Interviewer: The target is the acyl-CoA thioester hydrolase YbgC from Moraxella.

Target sequence: MPNSKPIFQKNYKVYINHTDAGGIVYHANHLTFFENCRRDWLTTLGYDGYFFDLSADNHNPQSSHHAAVHFVVSHATLDYHTPLFVDDELCVTVDSYQLRPASLIIQQSIYRPNQEKAATLGMITLACVQNDGNKIRPYRLPAAFVHALQSTHANQHQGD

Starting minibinder: MRLKIELEINFIPDKDGDVEYYKIMAKVEDEKGDEWVWAANTYNPEPLEILKEKAEELAEEALS

Here is the predicted structure of the unmutated complex.
Amino acid sequence: MPNSKPIFQKNYKVYINHTDAGGIVYHANHLTFFENCRRDWLTTLGYDGYFFDLSADNHNPQSSHHAAVHFVVSHATLDYHTPLFVDDELCVTVDSYQLRPASLIIQQSIYRPNQEKAATLGMITLACVQNDGNKIRPYRLPAAFVHALQSTHANQHQGD
Amino acid sequence: MRLKIELEINFIPDKDGDVEYYKIMAKVEDEKGDEWVWAANTYNPEPLEILKEKAEELAEEALS
Repeated sequence: MPNSKPIFQKNYKVYINHTDAGGIVYHANHLTFFENCRRDWLTTLGYDGYFFDLSADNHNPQSSHHAAVHFVVSHATLDYHTPLFVDDELCVTVDSYQLRPASLIIQQSIYRPNQEKAATLGMITLACVQNDGNKIRPYRLPAAFVHALQSTHANQHQGD
Repeated sequence: MRLKIELEINFIPDKDGDVEYYKIMAKVEDEKGDEWVWAANTYNPEPLEILKEKAEELAEEALS
């Protein structure tokens, strides 16, 4: 369990398809748990995963290539301290974030049941991009998204 | 035991500011500080999936 209050947390069960033959989660699937957690977090803010429609393109609703704004991972650092095992019920967290003009840096942790220390720590940099189906380019974080994040931050400081 | 993995995806733009290709790197460091590194340029639209695969290969080597 986290030693401090995270911005968001959710439990995820490890299934056998996450693991090698010995029931140990592949290193890459720690990233899967982090991604699932931050997508669930963004949903609570009114954003469905990484894809959001900013109403910037209302003129062609029949197009299969809306100009969509979403995140892609541009950097990740993960510290693996202890393994995760099949049938574990993990607590995955969003611990902190930093905003940049076109990116979001998120610190996340994974805890095994009844453990005070995180099994895995992650620092994930998400680049904000515009994607029209053919080309991807950097895109500024939408003001509505920034305001949604600031509202959660203000609420967390209220009790100091 | 303890292992550190770093994944990096650099977006290389064309003259118009659209991404042309990716410069990617995966690095694994064990608790002794020994490092295993893989790097490439790729036009693949899913560079993170490449890095996940390579990082697992490096991690297996580091733990062997």

Every structure and binding outcome here is computed, with nothing measured.

What does M25Q/K32D do in the first round?

Designer: It is predicted to improve binding, so both mutations enter the working design. Neither binder position, 25 in the second strand or 32 in a loop, touches the target steadily before or after, so contacts don't explain the gain.

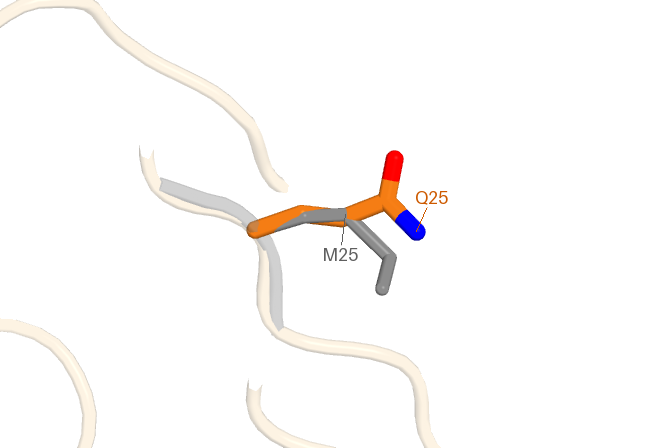
M25Q, with no target residue near enough to draw; close-ups show old side chains gray, new ones orange and target residues blue. The close-ups each come from a single predicted structure, whose polar contacts are dashed; some don't hold up in repeat predictions, and the text doesn't count them.

Interviewer: How about I5S/D18Q?

Designer: That is predicted to impair binding severely, and is dropped. Binder Ile5, in the first strand, rests against target His27 and Tyr80, while the binder's loop residue Asp18 forms salt bridges with target Lys135 and Arg137. The variant cannot be placed reliably on the target, and this round alone cannot say which mutation is responsible.

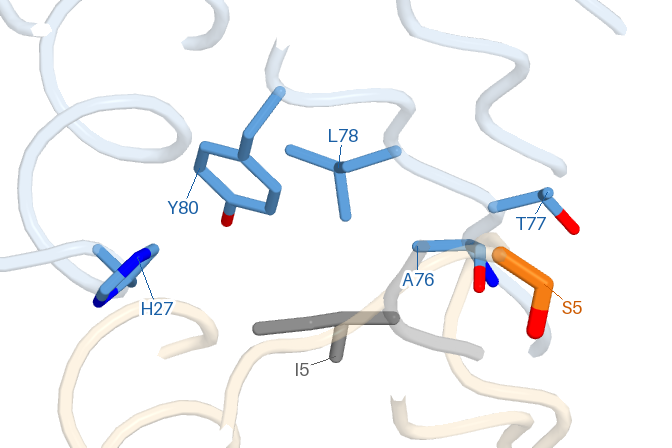
I5S overlaid on the earlier pose, near target His27, Leu78 and Tyr80.

Interviewer: And L7S/L48W?

Designer: It is expected to be a much weaker binder. Ser7 preserves the backbone hydrogen bond to target Ala76. In the binder's helix, Leu48 touches target Val73; tryptophan also reaches Leu31 and Ala76, but binder Lys52 loses target Ala28. The bulky ring may displace the helix, or serine may weaken the binder's core. Both leucines stay.

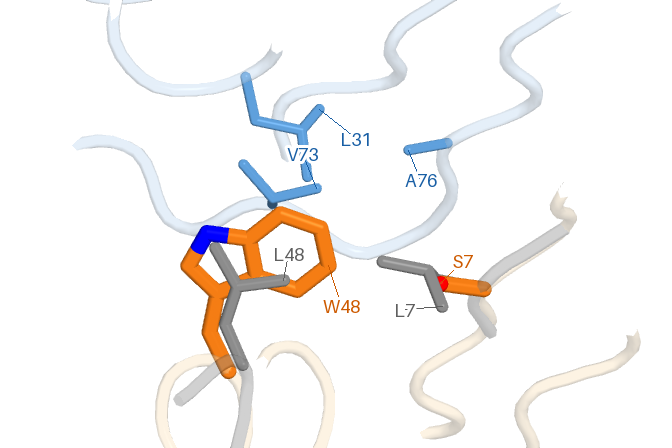
L7S/L48W with target Leu31, Val73 and Ala76.

Interviewer: What happens with K15E?

Designer: It is predicted to be beneficial and is carried forward. Neither side chain at this loop position makes lasting contact with the target. Reversing the charge might suit target Lys135 and Arg137, which this loop engages, but that is only an inference.

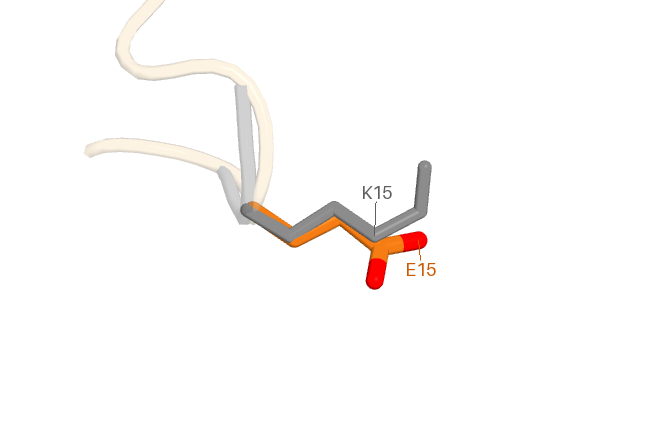
K15E, with no target residue close enough to show.

Interviewer: What about I5H?

Designer: By the model, it is far less likely to bind, so Ile5 stays. Isoleucine packs against target His27 and Tyr80 and pairs its backbone with Leu78; histidine yields no dependable pose. Both polar replacements fare badly, suggesting this spot needs a hydrophobic side chain suited to a strand.

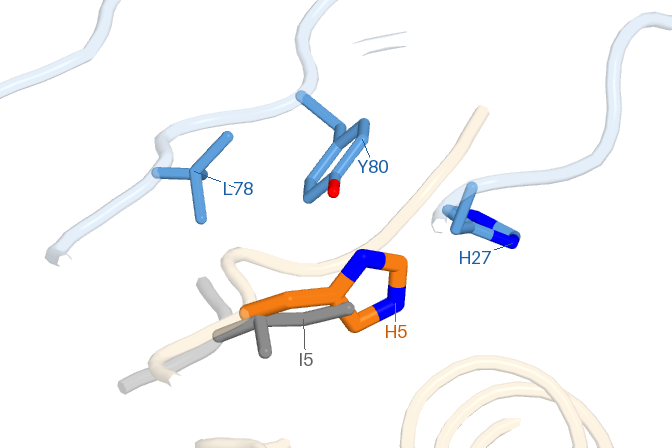
I5H overlaid on the earlier pose, beside target His27, Leu78 and Tyr80.

Interviewer: How does E56V fare?

Designer: It is predicted to be strongly deleterious. From the binder's helix, Glu56 lies against target Tyr26 and His27, hydrogen bonding to the His27 side chain and the backbone of His27 and Ala28. Valine cannot make those bonds and only touches Ala28. Binder Leu3 also loses its packing with target Tyr80, though binder Asp14 gains a salt bridge to target Lys135. The mutation is discarded.

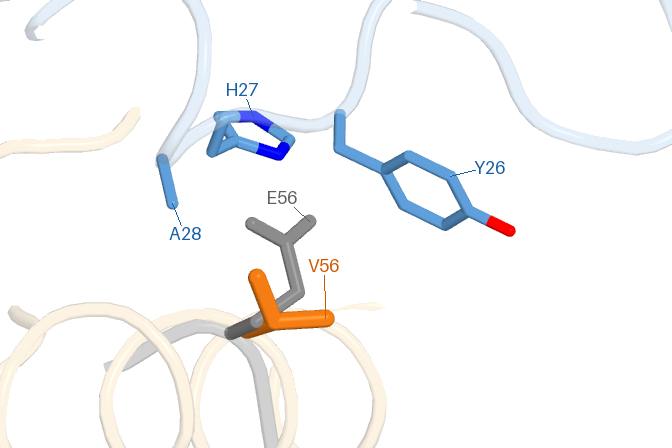
E56V with target Tyr26, His27 and Ala28.

Interviewer: And E56F?

Designer: This too is expected to be a far weaker binder and is set aside. Phenylalanine retains only the contact with target Tyr26, which apparently cannot compensate for the missing hydrogen bonds.

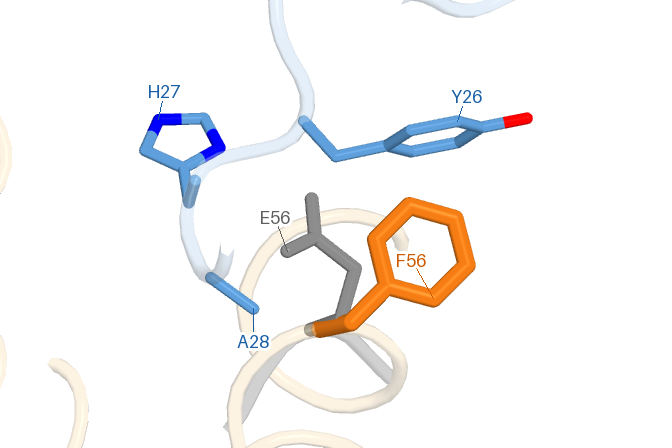
E56F beside target Tyr26, His27 and Ala28.

Interviewer: What does E56Y give?

Designer: It is predicted to impair binding greatly, so Glu56 remains. Tyrosine also meets only target Tyr26, and its hydroxyl restores none of the bonds. Target His27 and Ala28 begin a helix, where exposed backbone NH groups typically favor a carboxylate, which could explain the preference.

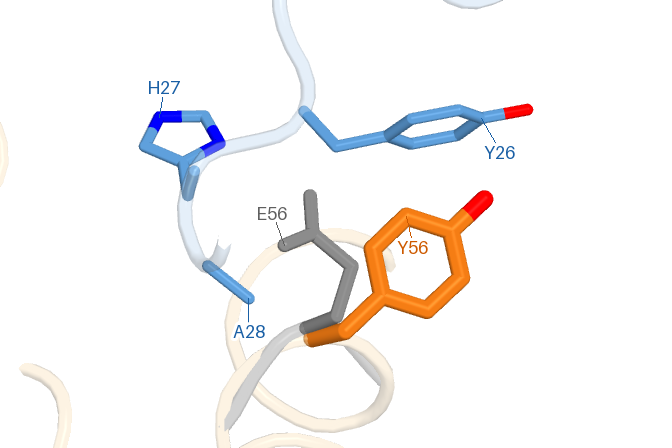
E56Y near target Tyr26, His27 and Ala28.

Interviewer: What about E8R?

Designer: The model makes it more likely to bind, and it joins the working design. Glu8, in the first strand, leans on target His75; arginine keeps that contact and adds a hydrogen bond to it. Binder Asp14 also gains a salt bridge with target Lys135. Either could contribute.

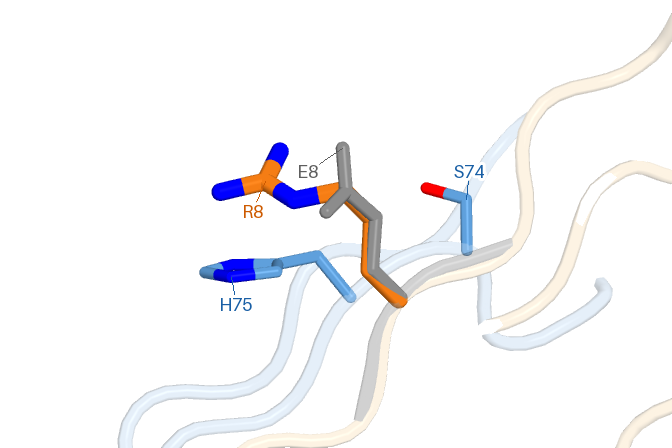
E8R with target Ser74 and His75.

Interviewer: How does E56F do with Arg8 present?

Designer: Again it is predicted to be highly deleterious and is rejected. The ring touches target Tyr26, while the bonds to His27 and Ala28 disappear as before.

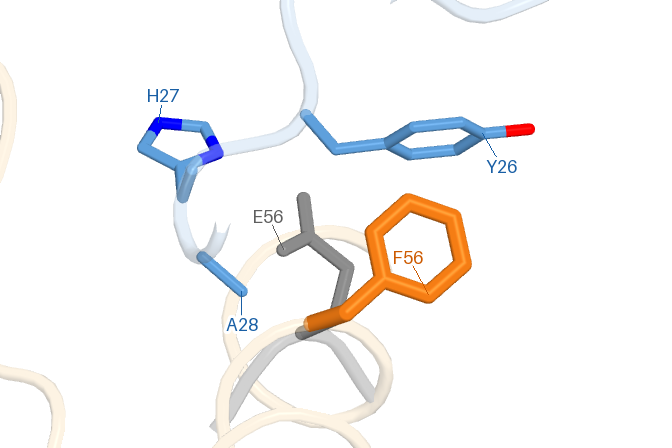
E56F with target Tyr26, His27 and Ala28.

Interviewer: And Q25M/D32K?

Designer: That is predicted to be neutral, so Gln25 and Asp32 stay. Neither position engages the target steadily in either form. Since this reverses the first round at no clear cost, that early gain is uncertain or depends on the rest of the sequence.

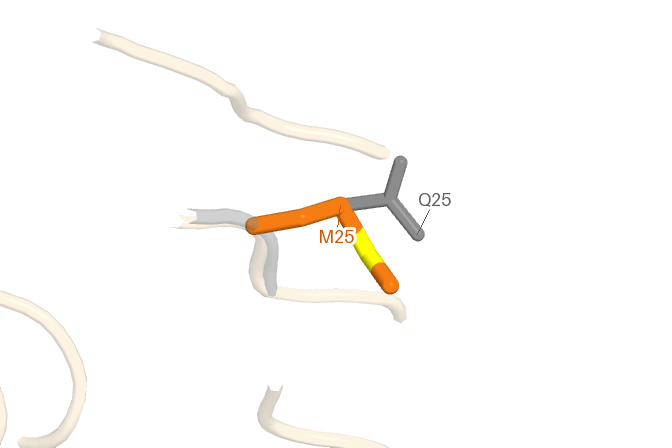
Q25M, with no target residue within drawing range.

Interviewer: What comes of K4Y?

Designer: Predicted binding is about unchanged, and Lys4 is retained. Both side chains lie against target Asp79 from the first strand, so a positive charge seems unnecessary here.

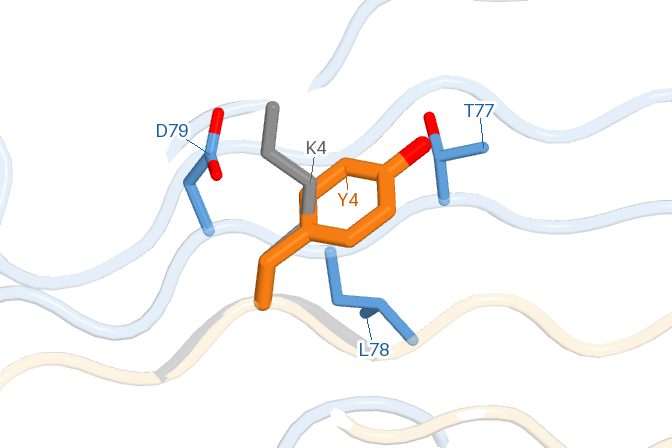
K4Y with target Thr77, Leu78 and Asp79.

Interviewer: How about N10D?

Designer: It is about as likely to bind, by the model, and is not adopted. Neither residue at this strand position holds a target contact. Elsewhere, binder Asp18 gains a salt bridge to target Lys135 while binder Arg8 loses its hydrogen bond to target His75, perhaps an even trade.

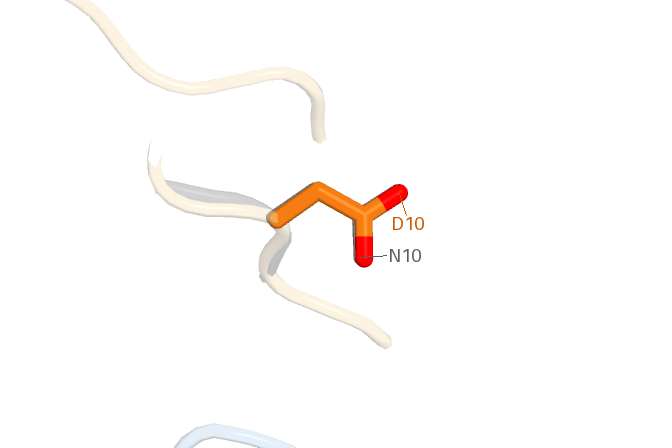
N10D, with no target residue near enough to appear.

Interviewer: What does L3I/D18Q do?

Designer: The pair is predicted to be neutral, leaving the working design unchanged. Like leucine, Ile3 nestles against target His27 and Tyr80 and pairs with the Tyr80 backbone. Gln18 gives up the salt bridge to target Arg137, but touches it and Lys135, and hydrogen bonds to target Asp132. This tolerance points to I5S as the likelier problem in the second round.

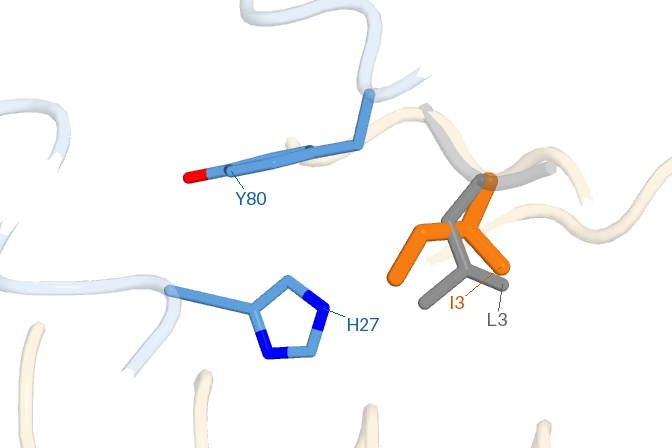
L3I with target His27 and Tyr80.

Interviewer: And E6L/D14W?

Designer: It is expected to be a weaker binder and is dropped. Binder Glu6 hydrogen bonds to target His75, whereas leucine only grazes target Ala76 and Thr77. In the loop, Trp14 forfeits the salt bridge to target Lys135, although binder Asp18 picks one up. Binder Arg8 also loses its bond to His75. Lost polar contacts plausibly matter, but neither mutation is isolated.

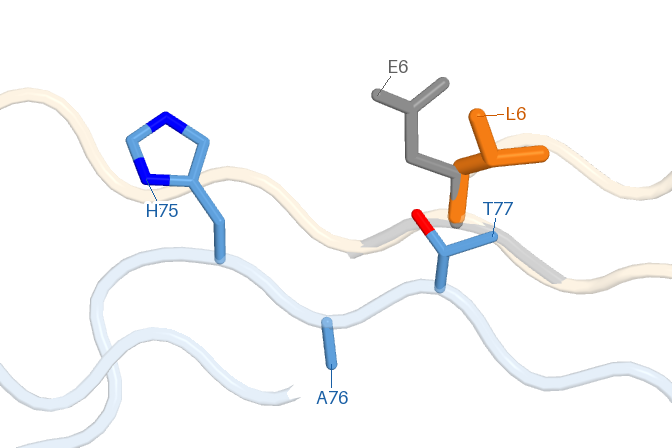
E6L with target His75, Ala76 and Thr77.

Interviewer: What happens with G17L/A59G?

Designer: It is predicted to impair binding sharply and is not kept. Binder Gly17 brushes target Arg137 and Pro138, and binder Ala59 touches target His27; neither replacement holds a contact. Binder Phe11 also loses target Ser74 and Ala127, the salt bridge to target Lys135 passes from binder Asp14 to Asp18, and binder Glu20 meets target Ile136. Removing glycine may distort the loop, while introducing it may loosen the helix, but the effects cannot be separated.

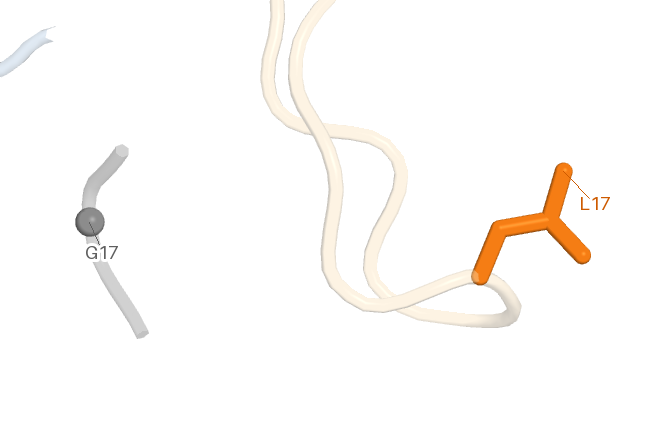
G17L, with the old binder overlaid on the new pose and no target residue close enough to draw.

Interviewer: What about E56K?

Designer: It is predicted to be deleterious, though less so than the other replacements there, and Glu56 stays. Lysine touches target Tyr26 but cannot accept hydrogen bonds as glutamate does, probably explaining the lost bonds to His27 and Ala28. Target Lys135 again switches partners from binder Asp14 to Asp18. The contacts don't explain the milder penalty.

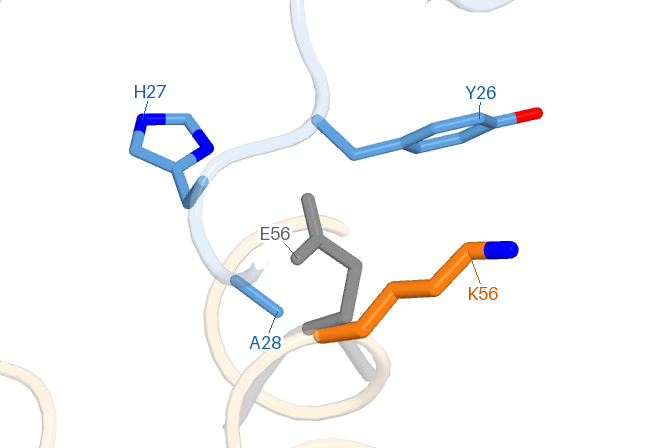
E56K with target Tyr26, His27 and Ala28.

Interviewer: Which design is best overall?

Designer: The working design carrying E8R/K15E/M25Q/K32D. It is expected to be a much stronger binder than the start, and its interface is predicted with confidence.

Final sequence: MRLKIELRINFIPDEDGDVEYYKIQAKVEDEDGDEWVWAANTYNPEPLEILKEKAEELAEEALS

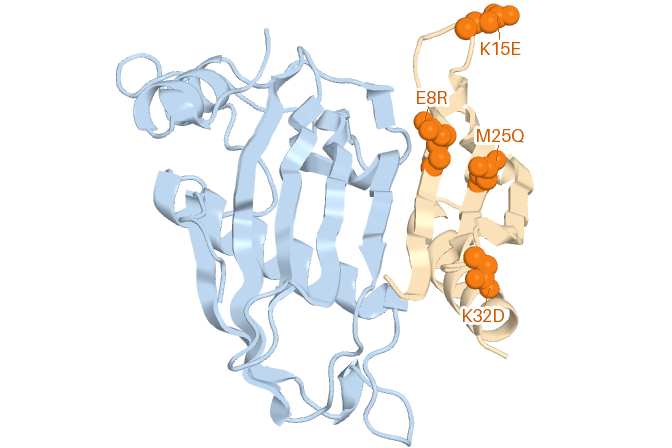
The final complex, with the target pale blue, the binder pale orange and the E8R/K15E/M25Q/K32D side chains as orange spheres.

Interviewer: What does this target want from a binder?

Designer: The predictions favor a binder strand paired with the target's backbone from Ser74 to Tyr80. Hydrophobic side chains cover target His27 and Tyr80: isoleucine at binder position 5, and leucine or isoleucine at 3. Binder Glu6 and Arg8 supply hydrogen bonds to target His75. The clearest preference is for binder Glu56, whose carboxylate appears to cap the target helix at His27 and Ala28.

The favored design also has an acidic loop near target Lys135 and Arg137. Binder Ile9, Phe11, Val19 and Lys52 add packing, though no round varies them, while positions 4, 10 and 18 show some tolerance.

The predictions argue against polar residues at binder position 5 and against nonpolar, aromatic or positive ones at 56. They also disfavor L7S/L48W, E6L/D14W and G17L/A59G, each judged only as a pair.